User: A loop glutamate sits at the centre of this site on a predicted nucleotidyltransferase from Cyclobacteriaceae. How does the starting antibody Fv meet it?

Target: MKTGLSKEVWNEITEVFEKFTKINQVILFGSRAMGNFREGSDIDLAVKGDHIVLKDLLDIEVALEDLELIYKIDLVDFNKINNPELQAHIDRVGMVVYSKKMNKIDTTSLKTS

Starting Fv: VH: QVQLVQSGAEVKKPGASVKVSCKASGYTFTSYFLHWVRQAPGQGLEWMGWINPLNGETNYTQMFQGRVTMTRDTSISTAYMEVSRLRSDDTAVYYCARGPAEPGSRGGLGVWGKGTTVTVSS VL: QSALTQPPSASGSPGQSVTISCTGTSSDIGRFRSVSWYQQHPGKAPKLMIYEVSKRPSGVPDRFSGSKSGNTASLTVSGLQAEDEADYYCSSKVGRAVKVFGGGTKLTVL

Structure prediction before any mutation:
């Protein structure tokens, strides 16, 4: 993936999401998904899952903060996006970076949904 | 080898400012936070703040808000910490430290400078 | 704002074990796994002994171990040696890379 982030960074992020069984997919969007990022660009993530509530998002944010990555991670619940331009953006350029599956094999082989 | 090399000792009068440098080597300067921690004589460690060398963002503990400025120059892999309006109780050893301990790890200031002694006396 | 409470001193004889506690809140130690421990000999910079609650950096002997339960983290030093006599500080995350330190514990090896 040409996201400007190493495999190690993605592995740390996806390991966080593996601990949250409600999360079915994580989609990268924004400049890192479009390929026009700068070195310090944010990591913009949308989550899809079953019955995600505010507490789930807050718990995920705590776990991501605990990684102490130098990049800012912005997290949104895909099913609660009210902004049509944002939803269209994610639909157009979004890259699936994590999908829940029986056994993890390689997250880089996952298709965009 | 990973190193943080700090500038030399400083003697200042009350009301002056001091600027301490911290030159990083042996790693990618923009991949880790740089923290500043001070220690007054006979006292414990006191976290002052961090700088994100990637984008220049800073975060200071409330006690130092308005008196401390942290900056960096990525072209020479160097961070700076400046304390203004010095008081005698700012006399301390000032450390820079890199965190987290490993990329993607949860905390740990794994690499420390040797410290810069700042003495504030009249 | 120094929310982490450590005993001011601890002691043990060579070969014994000593445990140093570090008590915080549900907003720091209770919330994050970014607990770390530092050893400081007189006149020296702190040295990282434990990070991520229980991990040891390369070169730190396995007689140093860490744990946490609820809002309290613990550093255990087993097989005490004379060079273990030092000050020990705990630290925890309280926000994005924001740290807080405990007040320190002076460990004396009798």

Model: That is E68. Binder residues carry HC or LC for heavy or light chain, target residues have no prefix, and numbering is sequential along each chain. E68 forms a salt bridge with LC K99 and a hydrogen bond with the backbone of HC G107, while HC F33 lies against E68, L69 and I70. All structures and outcomes here are computed predictions, untested by experiment.

User: What does HC G107->S do?

Model: The design ranks far lower. The CDR-H3 glycine bonds to E68 through its backbone, and with serine no reliable pose emerges. There may be no room for a side chain.

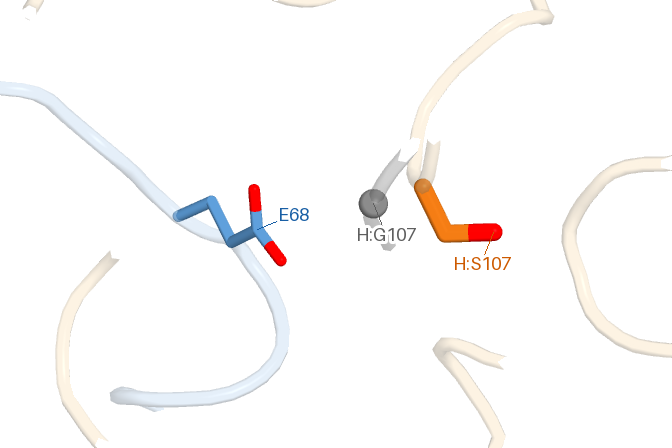
HC G107->S on the earlier pose near E68, with old side chains gray, new ones orange and target residues blue. Each close-up shows one of several predicted models, with close polar atoms joined by dashes; the text goes by what most predictions agree on, which may be fewer bonds.

User: And LC A97->N?

Model: Computed binding goes down. The CDR-L3 alanine grazes E68, whereas asparagine makes no lasting contact, and HC P100 loses its packing against E68. A larger residue may disturb the fit there.

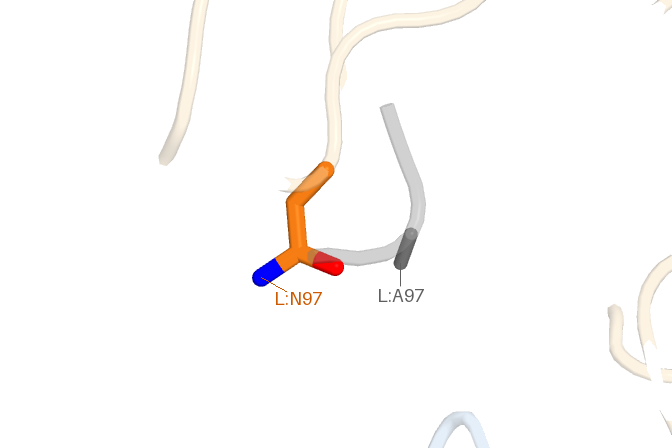
LC A97->N, with the old binder laid onto the new pose.

User: How does HC P53->F fare?

Model: It ranks lower. The CDR-H2 proline brushes I70, but phenylalanine finds no stable partner and the pose shifts. LC K93 gains salt bridges to E65 and D66, while HC N52 loses its bond to the I70 backbone and HC L54 leaves G40 and Y71. Proline probably helps shape this loop.

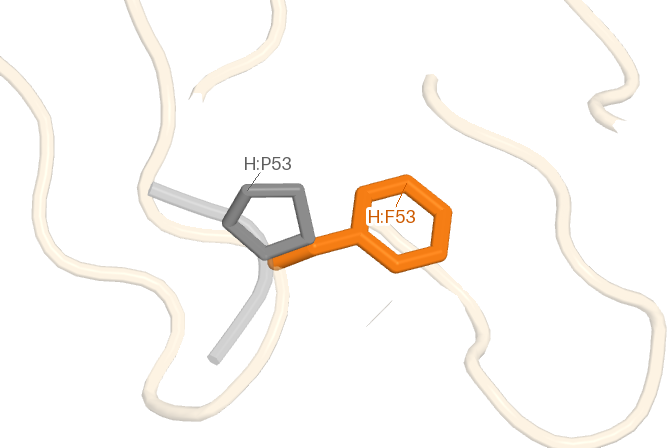
HC P53->F, with the old binder placed on the new pose.

User: What about HC S31->W?

Model: It is predicted to weaken binding. Like serine, tryptophan at this CDR-H1 position only skims I70, so its bulk adds no packing, and HC P100 comes away from E68.

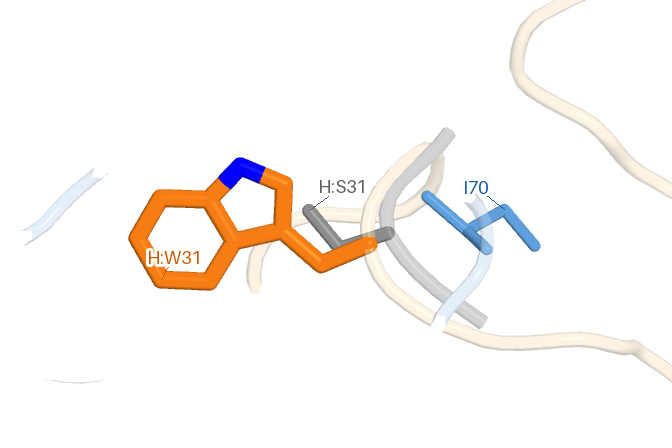
HC S31->W beside target I70.

User: What happens with LC A97->D?

Model: Computed binding drops sharply. Alanine's light touch on E68 goes, as do the HC G107 bond to E68 and HC L54's contact with G40. Aspartate fares worse than the similarly sized asparagine, suggesting repulsion from this acidic patch.

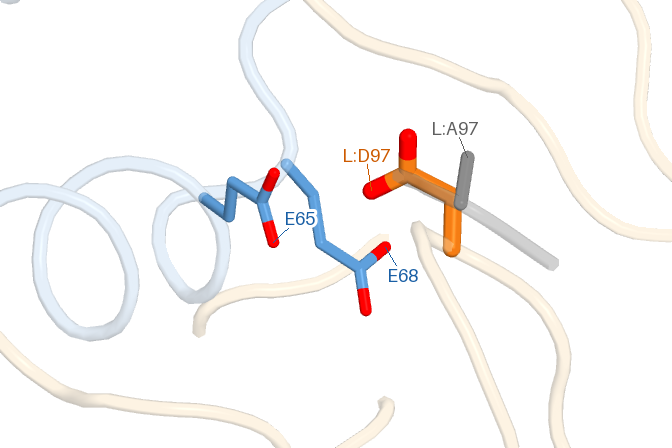
LC A97->D with target E65 and E68.

User: And LC S34->Y?

Model: This design ranks far lower. The CDR-L1 serine's backbone bond to D66 gives way to glancing contacts with D66, L67 and E68. The pose moves, separating HC P100 and HC G107 from E68, and LC R31 from V62. The ring is probably too large.

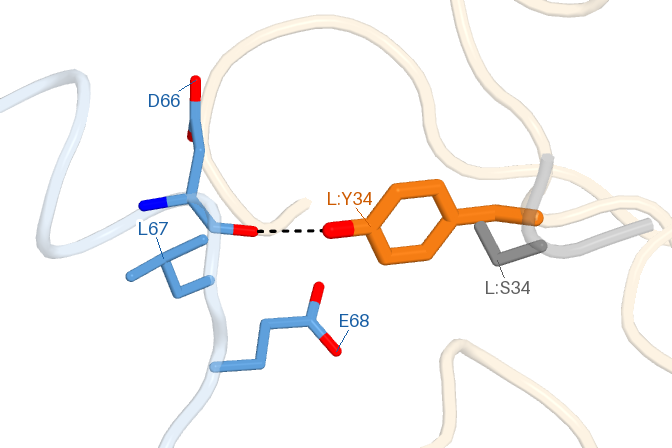
LC S34->Y near D66, L67 and E68, with the old binder on the new pose.

User: And LC S34->V?

Model: It ranks higher and becomes the parent sequence. Valine only brushes D66, without serine's backbone bond, but the pose shifts. HC S31 now bonds backbone to backbone with I70, and both hydrogen-bonds to and rests against Y71. HC N52 loses its I70 bond, and HC L54 leaves G40 and Y71. The benefit seems to come from a compact side chain letting the Fv settle differently.

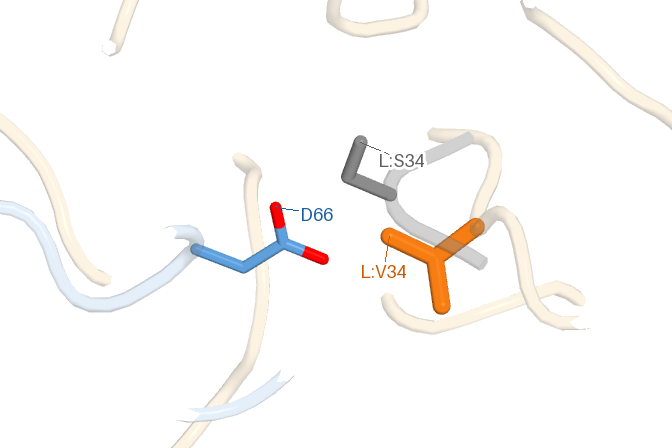
LC S34->V near D66, with the old binder on the new pose.

User: What does HC G99->S do to that parent sequence?

Model: It is predicted to weaken binding. This CDR-H3 glycine lies just within reach of E68, while serine holds no contact. The pose changes and HC S31 loses its hold on I70 and Y71, so the glycine may matter for loop geometry.

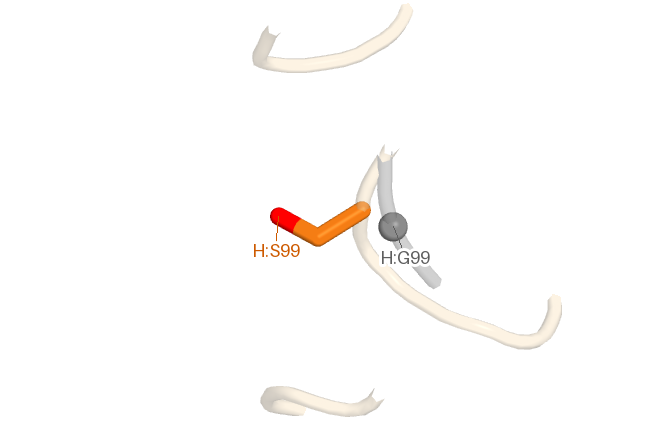
HC G99->S, with the old binder overlaid on the new pose.

User: How about HC F33->A + HC P103->K?

Model: The pair ranks far lower, with no dependable pose. In CDR-H1, HC F33 covers E68, L69 and I70 and shares a backbone bond with E68; in CDR-H3, HC P103 grazes N11, E12 and E15. Losing the ring is a plausible cause, but neither substitution is tested alone.

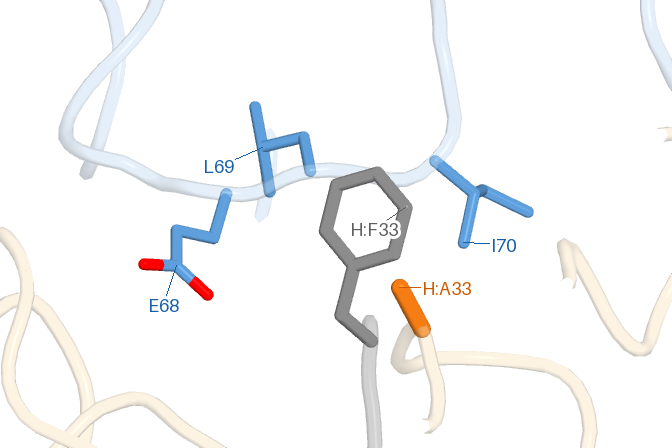
HC F33->A with target E68, L69 and I70.

User: And HC G104->N?

Model: Computed binding falls steeply. This CDR-H3 glycine's backbone bonds to E12 and K19, whereas asparagine merely skims E12 and L67. HC R106 gains contact with L67 but loses A63 and its D66 salt bridge, and HC S31 stops packing against Y71. The turn may need glycine's flexibility.

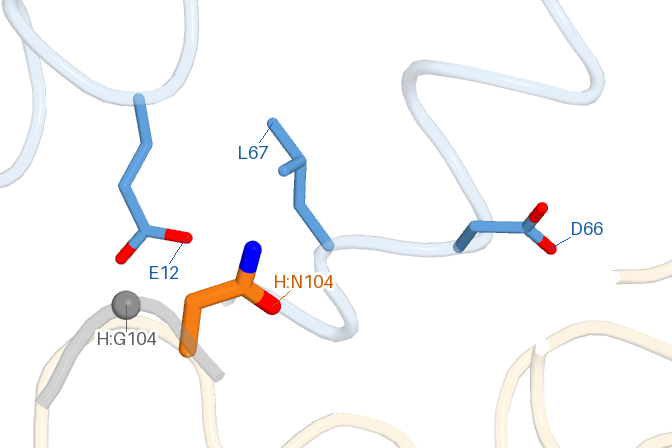
HC G104->N near E12, D66 and L67, with the old binder on the new pose.

User: What comes of HC Y32->R + HC P100->F?

Model: The design ranks much lower. The CDR-H1 tyrosine hydrogen-bonds to E8 and E12 and lies against both and L69; arginine offers only a salt bridge to E12. Phenylalanine in CDR-H3 loses proline's E12 contact. The bonds from HC S31 to Y71 and HC G104 to E12 also go. The two substitutions' effects cannot be separated.

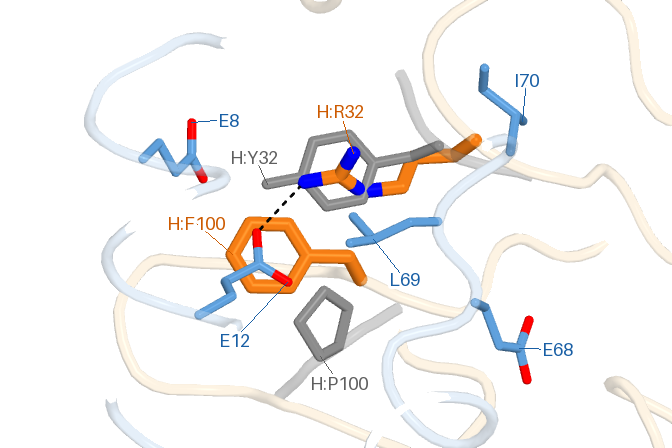
HC Y32->R + HC P100->F with target E8, E12, E68, L69 and I70.

User: What about HC R106->L?

Model: Computed binding goes up, and the substitution joins the parent sequence. The CDR-H3 arginine touches A63 and D66 and forms a salt bridge with D66. Leucine gives up that bridge but nestles against K19, A63, D66 and L67. Nonpolar packing seems to suit this spot, and removing a positive charge near K19 may help.

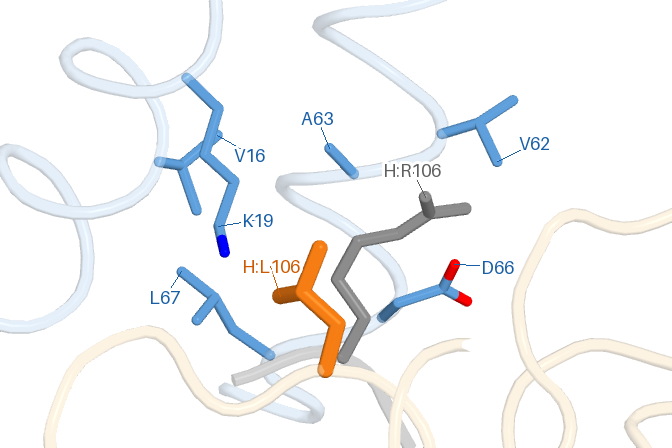
HC R106->L among target V16, K19, V62, A63, D66 and L67.

User: And HC R98->M + LC V34->K?

Model: Together they are predicted to weaken binding greatly. Methionine at the base of CDR-H3 loses arginine's salt bridge to E8, and lysine only grazes D66, against which valine now packs. LC F32 gains contact with V62, but HC Y32 loses its E8 bond, LC R96 leaves E65 and LC A97 leaves E68. Either substitution could be responsible.

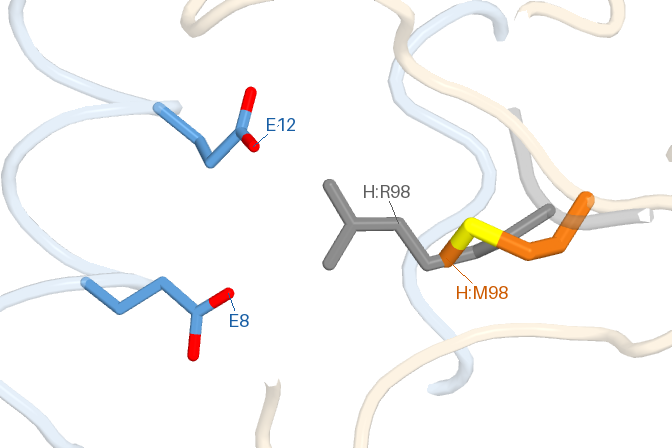
HC R98->M with target E8 and E12.

User: What does LC K99->E do?

Model: It ranks far lower, and no trustworthy pose remains. The CDR-L3 lysine pairs with E68, so reversing its charge probably turns a central attraction into repulsion.

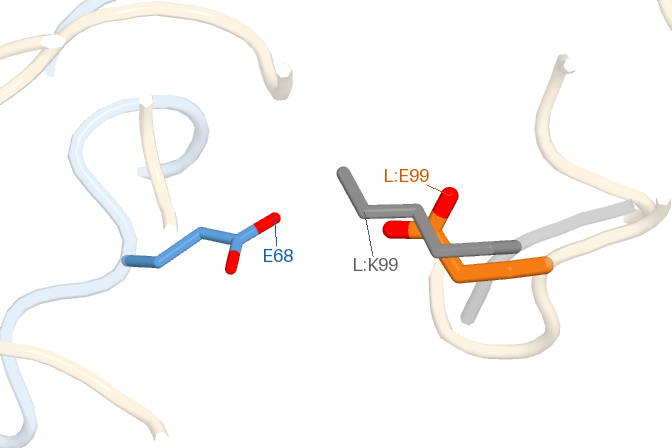
LC K99->E on the earlier pose, beside target E68.

User: How does HC L54->H + LC V34->K fare?

Model: Computed binding goes far down. Histidine in CDR-H2 keeps leucine's contacts with E39 and I70 and adds G40, while lysine trades valine's D66 packing for faint contact with V62 and D66. These small changes hardly explain the drop. Both designs carrying this lysine do badly, which casts suspicion on it without isolating it.

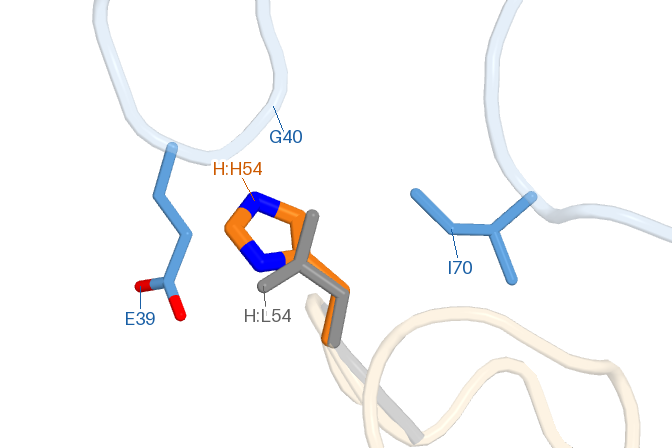
HC L54->H with target E39, G40 and I70.

User: And HC G26->R + HC P100->M?

Model: The pair ranks higher and is carried forward. Neither glycine nor arginine at HC 26 in CDR-H1 holds a target contact, and methionine loses proline's contact with E12. Elsewhere, LC R96 gains bonds to the L69 and Y71 backbones, while E8 loses its HC Y32 hydrogen bond and HC R98 salt bridge, and LC A97 leaves E68. The benefit looks indirect and cannot be assigned to either substitution.

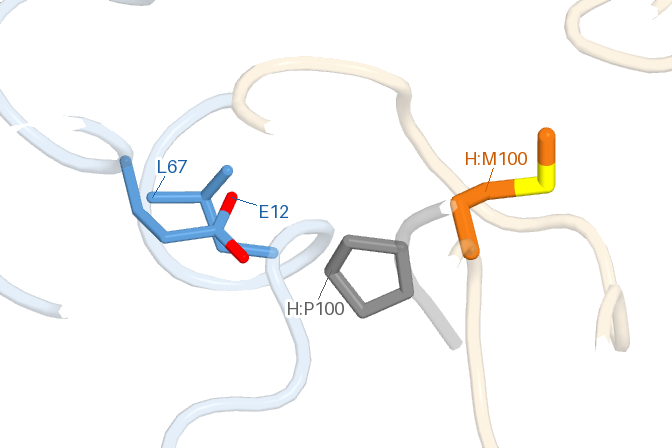
HC P100->M with target E12 and L67.

User: Which design is best overall?

Model: The one carrying HC G26->R + HC P100->M + HC R106->L + LC S34->V. It ranks far higher than the start, and its interface is predicted with confidence.

Final Fv: VH: QVQLVQSGAEVKKPGASVKVSCKASRYTFTSYFLHWVRQAPGQGLEWMGWINPLNGETNYTQMFQGRVTMTRDTSISTAYMEVSRLRSDDTAVYYCARGMAEPGSLGGLGVWGKGTTVTVSS VL: QSALTQPPSASGSPGQSVTISCTGTSSDIGRFRVVSWYQQHPGKAPKLMIYEVSKRPSGVPDRFSGSKSGNTASLTVSGLQAEDEADYYCSSKVGRAVKVFGGGTKLTVL

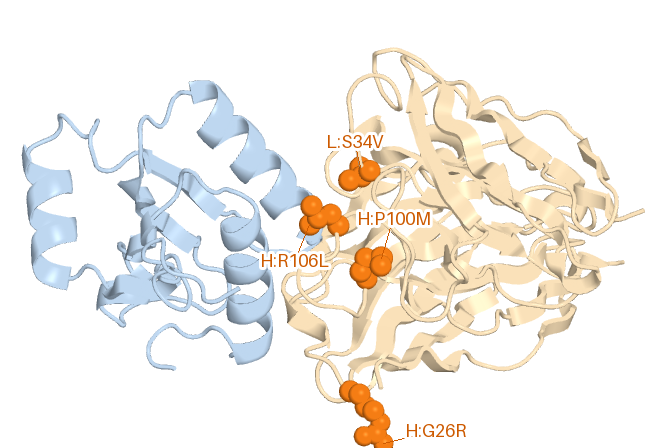
The final complex, with the target pale blue, the binder pale orange and side chains that differ from the start as orange spheres.

User: What does this target want from a binder?

Model: The predictions favor a close grip on the stretch from E65 to Y71. Its acids take positive or polar partners: LC K99 and HC H35 at E68, and LC K93 at E65 and D66. Its backbone takes hydrogen bonds from HC S31, HC F33, HC G107 and LC R96. Its nonpolar parts suit the ring of HC F33 over L69 and I70, and leucine at HC 106 against L67 and nearby A63. Alongside, HC Y32 holds E8 and E12, and the HC G104 backbone bonds to E12 and K19.

They also favor glycine at HC 99, 104 and 107, proline at HC 53, serine at HC 31, alanine at LC 97 and compact valine at LC 34. They disfavor acidic side chains near E68, large rings at HC 31, HC 53 or LC 34, and possibly lysine at LC 34.